Mutations in a nanobody designed against a CARD domain-containing protein

The target is a CARD domain-containing protein from Clupeocephala, a group of bony fishes, and the sequence may represent a single domain. The site considered is largely helical and draws on both ends of the chain. Every structure and every effect on binding described here is computed, and none has been measured.

Target sequence: FNAKFVDNHRANLIQKVSMVMAITERLGEMVHPETYSNIQAKKTNQDKLRVLYSTLQSGGLRVKAAFYDALETHEPDLLADWASRLG

Starting nanobody (VHH, 121 residues): QVQLVESGGGLVQAGGSLRLSCAASGFTVSSSFMAWYRQAPGKEREWVAAIGSRGGTKRYADSVKGRFTISRDNAKNTVYLQMNSLKPEDTAVYYCNVLMDSEDDLLKAYWGQGTQVTVSA

In silico complex, binder last:
Amino acid sequence: FNAKFVDNHRANLIQKVSMVMAITERLGEMVHPETYSNIQAKKTNQDKLRVLYSTLQSGGLRVKAAFYDALETHEPDLLADWASRLG
Amino acid sequence: QVQLVESGGGLVQAGGSLRLSCAASGFTVSSSFMAWYRQAPGKEREWVAAIGSRGGTKRYADSVKGRFTISRDNAKNTVYLQMNSLKPEDTAVYYCNVLMDSEDDLLKAYWGQGTQVTVSA
Repeated sequence: FNAKFVDNHRANLIQKVSMVMAITERLGEMVHPETYSNIQAKKTNQDKLRVLYSTLQSGGLRVKAAFYDALETHEPDLLADWASRLG
Repeated sequence: QVQLVESGGGLVQAGGSLRLSCAASGFTVSSSFMAWYRQAPGKEREWVAAIGSRGGTKRYADSVKGRFTISRDNAKNTVYLQMNSLKPEDTAVYYCNVLMDSEDDLLKAYWGQGTQVTVSA
């Protein structure tokens, strides 16, 4: 899994990811403080992740790889559910 | 071709231990999100443990936390589930799983055939 996964599954991730703030915090310095504040201010997980995706797109391969690692850490049930439905 | 083969199941008394193995071929376990699931008779398949593709972050279902340990041996291309302090409710068929990106940018999951674990009171 890599940057291609993050790009290719944007719509599904936006609809399904709930731990957006934990993922954002794990990215740390890769997320500008102003962007962090904007994410925090959004009402829904969907809108939070939409804001975060601007950082992923501008940050390139390194930031997208870090996001995927955070997804494995904070959303293992999401990945496991995906796996169970595909088989 | 991708193949997963589970082994190490059996009959064990409550409080005992088993180590399950998932031998993989057709892909590298260190570069993949891999997990263990289990299915008891009459129940839906449930997630048990996962090991991440990079860094190897390990996660566990609450029902097994502290008792089960997932690990991998990259040289043998094998993922393990060490099961300690087994309880009758751990009785199930245990499945190994890998989640992979396909050529068409779709997720694809591969499953082993499973190994039976039976824990007697």

Residues are numbered sequentially along each chain, without an antibody numbering scheme. Mutations are always in the binder, and each mutant is made from, and compared with, the best design so far.

1. The first mutant has valine in place of Leu99 and serine in place of Leu107, both in CDR3. The starting design has no reliable placement on the target, so neither leucine has assignable contacts. The pair is predicted to hurt binding and is dropped. The mutant cannot be placed reliably either, leaving no structural explanation.

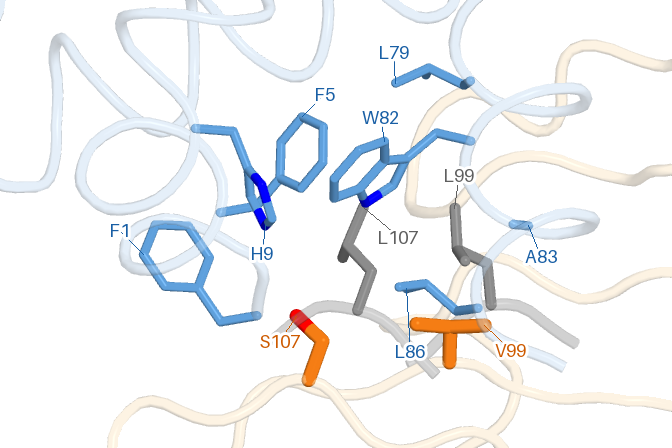
Valine at 99 and serine at 107 near target Phe5, Leu79 and Trp82, with old side chains gray, new ones orange and target residues blue. Only one of the repeated predictions is pictured each time, with dashes for its possible hydrogen bonds; only those that persist from model to model count as bonds in the text.

2. Serine in place of Arg59 (CDR2) is combined with glycine in place of Asp105 (CDR3), again without known prior contacts. With these mutations, the binder is predicted to bind more tightly, and both are kept. A credible complex emerges, in which Ser59 rests on target Pro76 and Gly105 grazes target Lys4, Phe5 and Asn8. Removing two charged side chains may allow a closer approach, though their contributions cannot be separated.

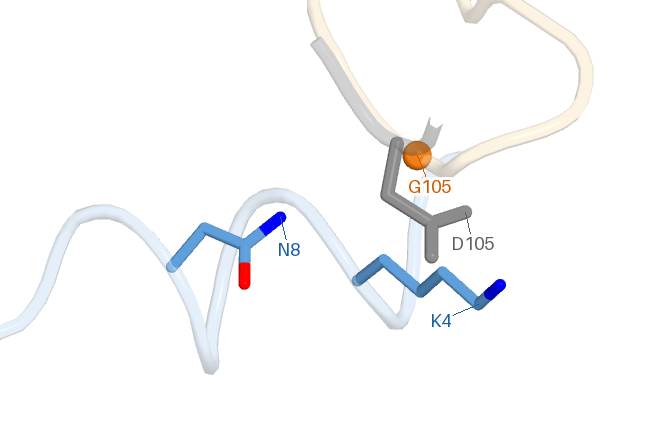
Glycine in place of Asp105 beside target Lys4 and Asn8, with the old binder overlaid on the new pose.

3. This mutant has serine in place of Gly52 (CDR2), which brushes target Glu72, and aspartate in place of Leu106 (CDR3), which brushes target Asn8. The result is a modelled gain for binding, and both are retained. Ser52 still only brushes Glu72, whereas Asp106 lies against target His9 and hydrogen-bonds to it. Binder Phe33 also gains contact with target Pro76, and binder Asp101 and Leu107 with target Asn2. Aspartate plausibly suits this polar patch better than leucine, although the serine may contribute.

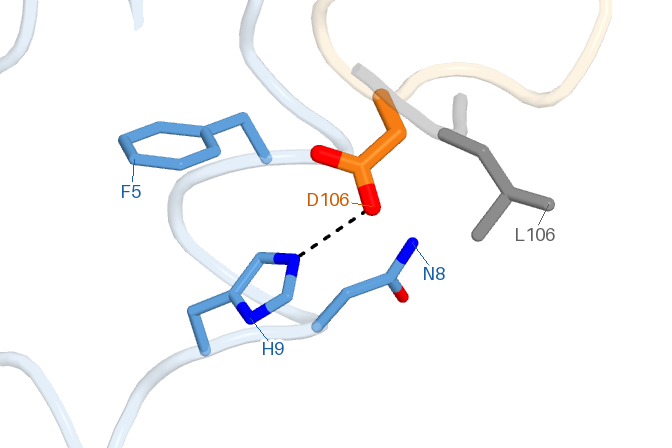
Aspartate in place of Leu106, with target Phe5, Asn8 and His9.

4. Valine is introduced in place of Asp101 (CDR3), which lies against target Phe1 and Asn2 and hydrogen-bonds to the backbone of the former and to the latter. In the model this seems to help binding, and valine is carried forward. Val101 nestles against target Phe1, Phe5 and Tyr68, an aromatic cluster that probably prefers a nonpolar group to a carboxylate. Binder Glu103 and Asp104 gain backbone hydrogen bonds to target Lys4 and Asn8, respectively, while binder Asp106 and Leu107 lose some packing.

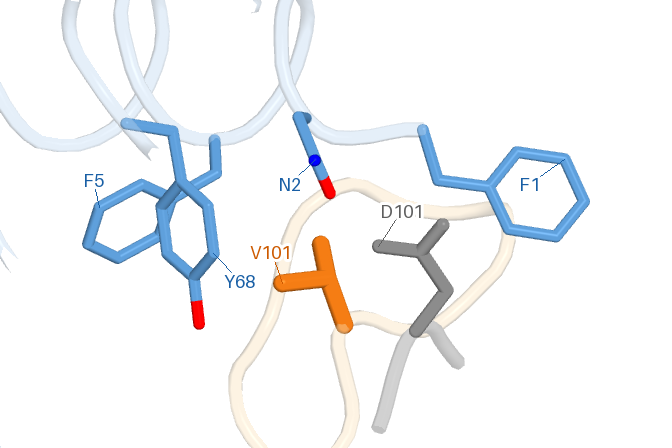
Valine in place of Asp101, with target Phe1, Asn2, Phe5 and Tyr68.

5. Lysine in place of Ser53 (CDR2) accompanies methionine in place of Gly105. Ser53 hydrogen-bonds to target Glu72 through both side chain and backbone, and Gly105 has a backbone hydrogen bond to target His9. The modelled binder binds far less tightly, and the pair is discarded. Lys53 forms salt bridges with target Asp69 and Glu72, but Met105 makes no stable contact and binder Asp104 loses its bond to target Asn8. The new charge pairs apparently fail to compensate for the lost hydrogen bonds.

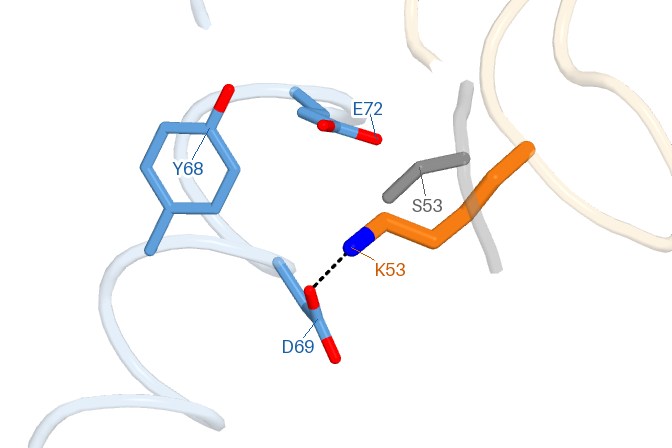
Lysine in place of Ser53, with target Tyr68, Asp69 and Glu72.

6. The mutations are leucine in place of Phe33 (CDR1), lysine in place of Arg54 (CDR2) and aspartate in place of Glu103 (CDR3). On the target, Phe33 covers Glu72, Pro76 and Leu79, Arg54 forms a salt bridge with Asp69, and Glu103 touches Phe1 and makes a backbone hydrogen bond to Lys4. Together they are a large predicted loss, and the mutant is set aside. Leu33 no longer reaches Pro76, Lys54 lacks the salt bridge, and Asp103 keeps the old contacts. Losing the broad ring or the guanidinium group could account for the result.

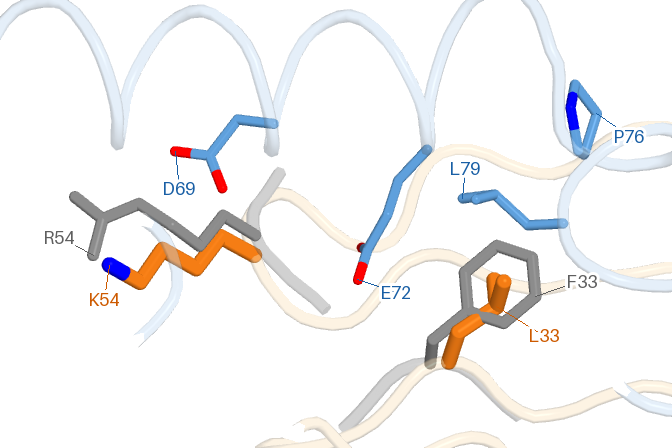
Leucine at 33 and lysine at 54, with target Asp69, Glu72, Pro76 and Leu79.

7. Aspartate in place of Glu103 is now paired with serine in place of Gly105, altering residues whose backbones bond to target Lys4 and His9, respectively. This is computed to hurt binding severely and is not adopted. Ser105 keeps the His9 bond and touches Lys4, but Asp103 loses steady contact and binder Asp104 again releases target Asn8. The loop may need a backbone shape that glycine adopts most easily.

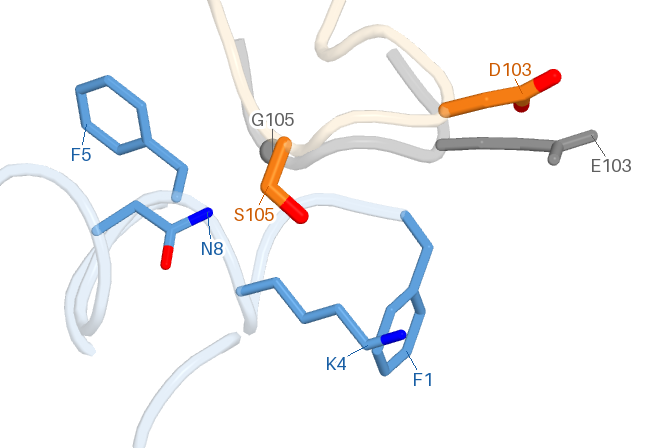
Serine at 105 and aspartate at 103, with target Phe1, Lys4, Phe5 and Asn8.

8. This mutant has tryptophan in place of Ala109 (CDR3), which sits against target Ala83 and Leu86. With tryptophan, predicted binding is much weaker, so alanine stays. The indole touches the same two residues and finds no new partner. The contacts do not explain the loss, though the space may be too tight for so large a ring.

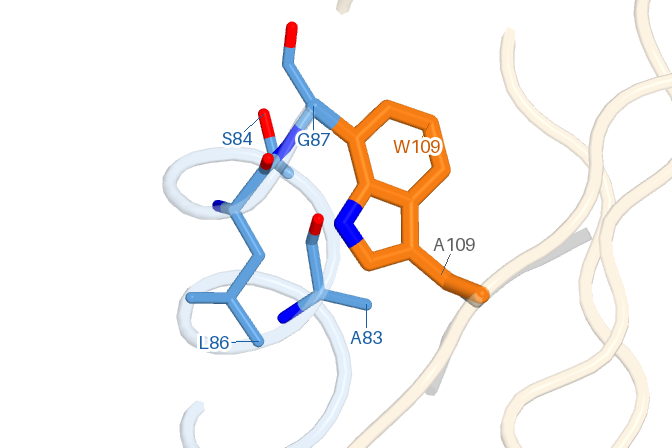
Tryptophan in place of Ala109, with target Ala83, Ser84, Leu86 and Gly87.

9. Proline in place of Val101 is tested with aspartate in place of Glu103. Val101 contacts target Phe1, Phe5 and Tyr68, while Glu103 contacts target Phe1 and Lys4. The combination is a computed loss for binding and is abandoned. Pro101 retains only Phe1, and Asp103 only the backbone bond to Lys4. Proline's constrained ring probably fills the aromatic cluster less well than valine.

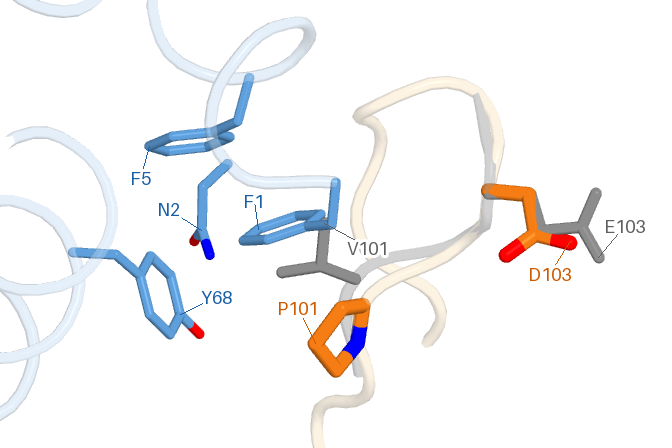
Proline at 101 and aspartate at 103, with target Phe1, Asn2, Phe5 and Tyr68.

10. Arginine is placed in CDR3 in place of Asn97, which makes only marginal contact with target Ala83. The prediction is that this greatly hurts binding, and asparagine remains. Arg97 reaches target Ala80 and hydrogen-bonds to target Ser84. However, binder Tyr37 loses its hydrogen bond to the Ala80 backbone, binder Trp47 leaves Ala80, and binder Phe33 leaves target Leu79. The long side chain seems to push the binder off this helix, despite new contacts elsewhere.

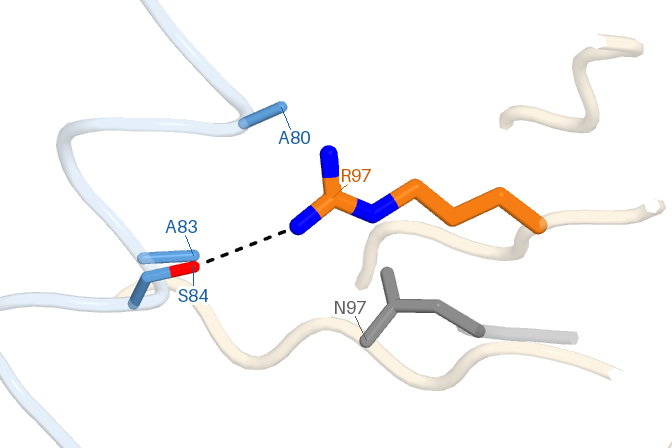
Arginine in place of Asn97, with target Ala80, Ala83 and Ser84.

11. Aspartate in place of Glu103, the residue contacting target Phe1 and Lys4, is now examined alone. With this mutation, the modelled binder holds the target more tightly, and it is kept. The backbone hydrogen bond moves from Lys4 to target Asn2, and binder Trp111 gains contact with target Gly87. The shorter side chain may let the loop settle better. The losses in mutants 6, 7 and 9 therefore probably arise from the accompanying mutations.

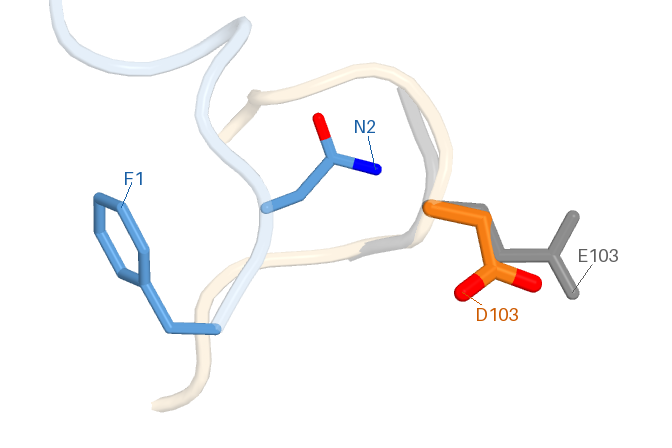
Aspartate in place of Glu103, with target Phe1 and Asn2.

12. This mutant has tyrosine in place of Ser32 (CDR1), with arginine in place of Gly55 and threonine in place of Lys58 (both CDR2). None of the old residues touches the target consistently. The set is a predicted gain, and all three are carried forward. Tyr32 and Thr58 make no lasting contact, and Arg55 lies near the like charge of target Arg26. Binder Arg45 also loses a hydrogen bond to the backbone of target Gly87. The contacts do not account for the improvement.

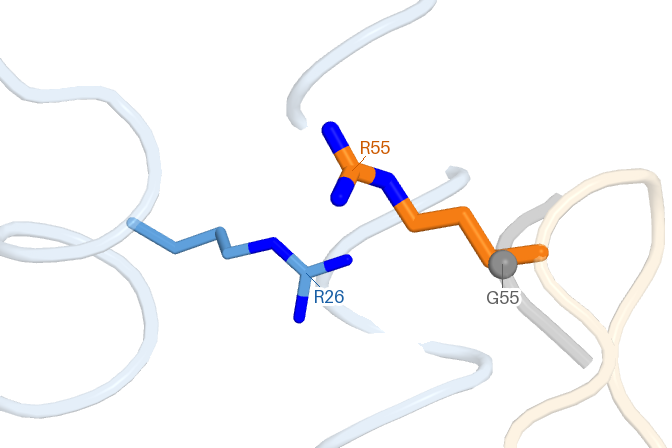
Arginine in place of Gly55, with target Arg26.

13. The mutations are isoleucine in place of Arg54, glycine in place of Arg55 and glycine in place of Ser102 (CDR3). The old residues respectively pair with target Asp69, lie near target Arg26 and graze target Asn2. In the model they seem not to matter for binding, and the best design so far is unchanged. Ile54 rests on Asp69, Gly55 makes no regular contact, and Gly102 still grazes Asn2. Relief of repulsion may offset the lost salt bridge, or both may be minor.

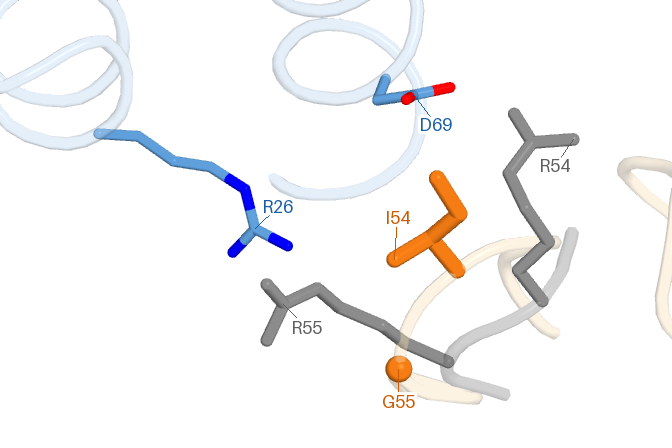
Isoleucine at 54 and glycine at 55, with target Arg26 and Asp69.

14. Isoleucine is tried in place of Leu99, which lies on target Leu79 and Ala83. With it, the binder is expected to bind far less tightly, so leucine is retained. Ile99 touches the same residues, but the backbone bond of binder Asp103 shifts from target Asn2 back to Lys4. Branching next to the backbone may distort CDR3, which would also fit the valine in mutant 1.

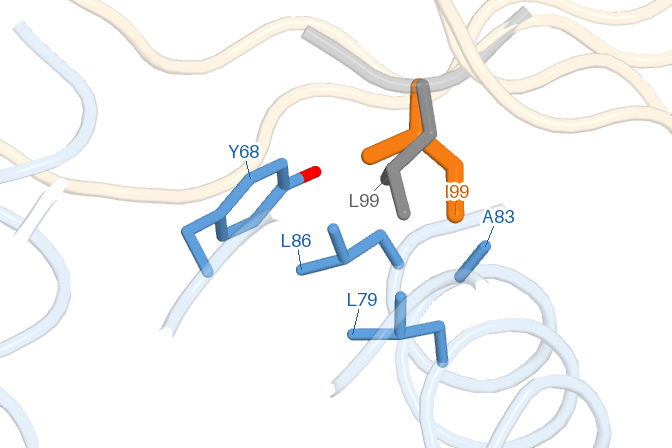
Isoleucine in place of Leu99, with target Tyr68, Leu79, Ala83 and Leu86.

15. Glutamate in place of Arg55, near target Arg26, is combined with valine in place of Thr57 (CDR2), which skims target Thr73. The pair is essentially neutral for predicted binding and is not taken up. Glu55 forms a salt bridge with Arg26, and Val57 sits against Thr73. These apparently favorable contacts may be too exposed to solvent to add much.

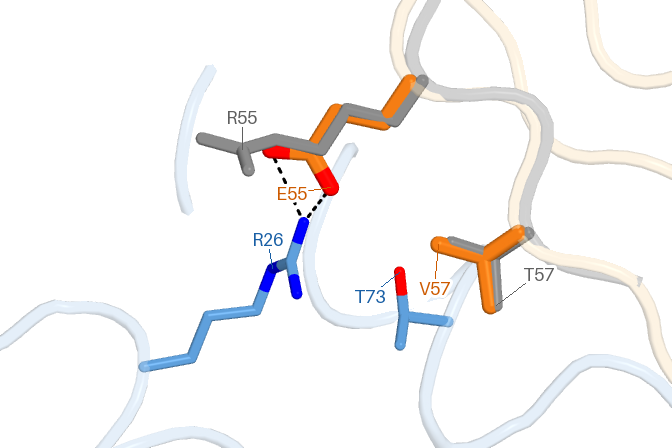
Glutamate at 55 and valine at 57, with target Arg26 and Thr73.

16. This mutant has threonine in place of Phe33, asparagine in place of Val101 and glutamine in place of Asp106. On the target, Phe33 covers Glu72, Pro76 and Leu79, Val101 meets Asn2 and the aromatic cluster, and Asp106 now only skims Asn8 and His9. The set is predicted to hurt binding greatly and is discarded. No reliable complex is obtained. Making two hydrophobic anchors polar is a likely cause, although no single mutation is isolated.

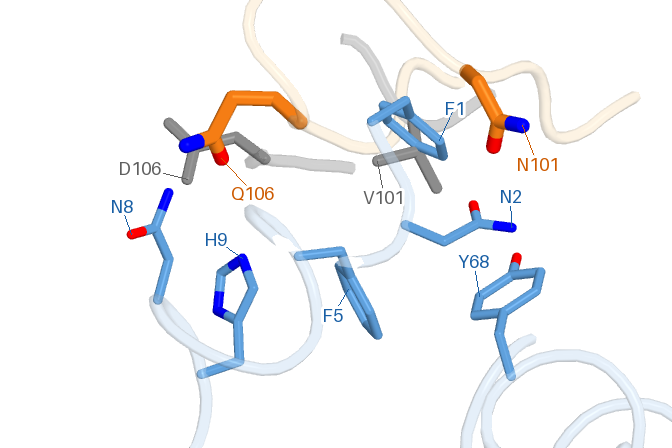
Asparagine at 101 and glutamine at 106, with target Phe1, Phe5, Asn8, His9 and Tyr68.

17. Isoleucine is introduced in place of Leu107, which lies against target Phe5 and Trp82. With this mutation, computed binding is weaker, and leucine stays. Ile107 keeps both partners and adds target Leu86, but binder Val101 loses target Phe1. The altered branching may gain local contact at the expense of the neighboring fit.

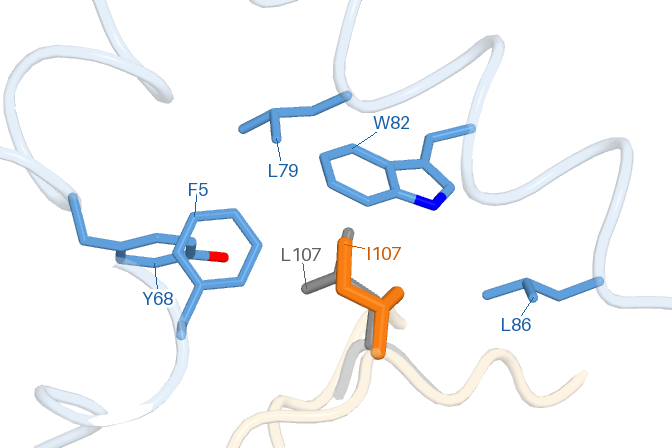
Isoleucine in place of Leu107, with target Phe5, Tyr68, Leu79, Trp82 and Leu86.

18. Glycine in place of Thr57, which skims target Thr73, accompanies arginine in place of Ser59, which rests on target Pro76. The pair is a modelled loss for binding and is dropped. Gly57 has no steady partner, while Arg59 keeps Pro76 and adds a salt bridge with target Asp77. The contacts offer no clear explanation, although a preference for serine at 59 would agree with mutant 2.

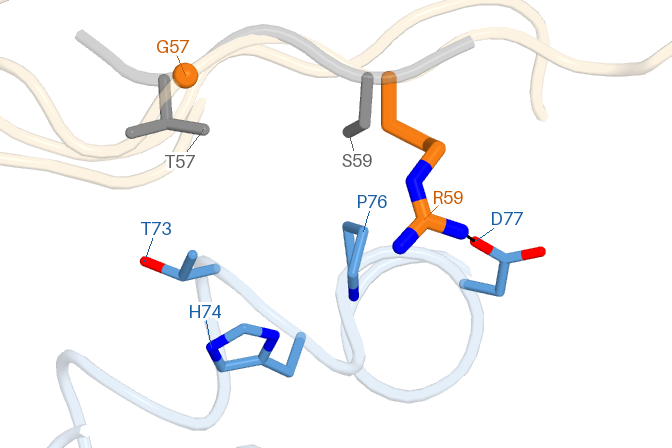
Arginine at 59 and glycine at 57, with target Thr73, His74, Pro76 and Asp77.

19. This mutant has glycine in place of Arg55, near target Arg26, and leucine in place of Asp106, at the margin of target Asn8 and His9. The two reversions are predicted to hurt binding, and neither is kept. Gly55 has no stable contact, and Leu106 touches the same residues just as lightly. A polar preference at 106 would match mutant 3, but the contacts do not establish the cause.

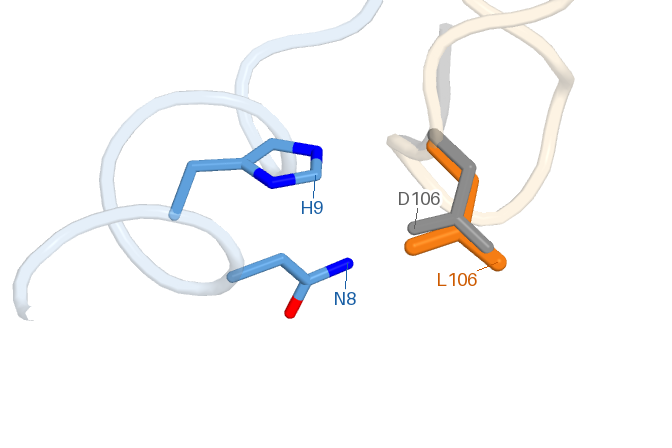
Leucine in place of Asp106, with target Asn8 and His9.

The best design overall is mutant 12, which carries Tyr32, Ser52, Arg55, Thr58, Ser59, Val101, Asp103, Gly105 and Asp106. Its interface is modelled with confidence, and its predicted binding is far better than that of the starting design.

Final sequence: QVQLVESGGGLVQAGGSLRLSCAASGFTVSSYFMAWYRQAPGKEREWVAAISSRRGTTSYADSVKGRFTISRDNAKNTVYLQMNSLKPEDTAVYYCNVLMVSDDGDLKAYWGQGTQVTVSA

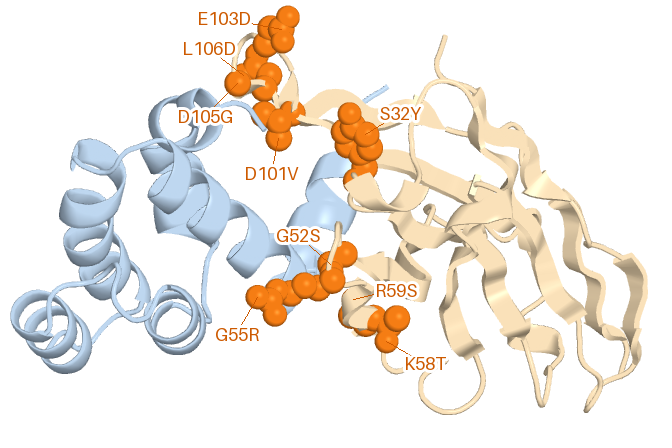
The final complex, with the target pale blue, the binder pale orange and side chains that differ from the start as orange spheres.

The predictions favor a closely fitted, nonpolar core. Binder Val101 meets target Phe1, Phe5 and Tyr68, and binder Leu107 meets target Phe5 and Trp82. Along the target stretch from Glu72 to Leu86, they favor the binder's aromatic Phe33, leucine at 99 and a small residue at 109, supported by framework Tyr37, Trp47 and Trp111.

Polar contacts border this core. The backbones of binder Asp103, Asp104 and Gly105 bond to target Asn2, Asn8 and His9, with aspartate favored at 103 and glycine at 105. Binder Ser53 bonds to target Glu72. Serine at binder position 59 and aspartate at 106 also appear preferable, though neither is tested alone.

The predictions disfavor bulky replacements at binder positions 97 and 109, isoleucine at 99 or 107, and proline or aspartate at 101. Mutants that add salt bridges to target Arg26, Asp69, Glu72 or Asp77 show no predicted gain, so preserving the nonpolar fit and the CDR3 backbone bonds appears more useful than adding charge pairs.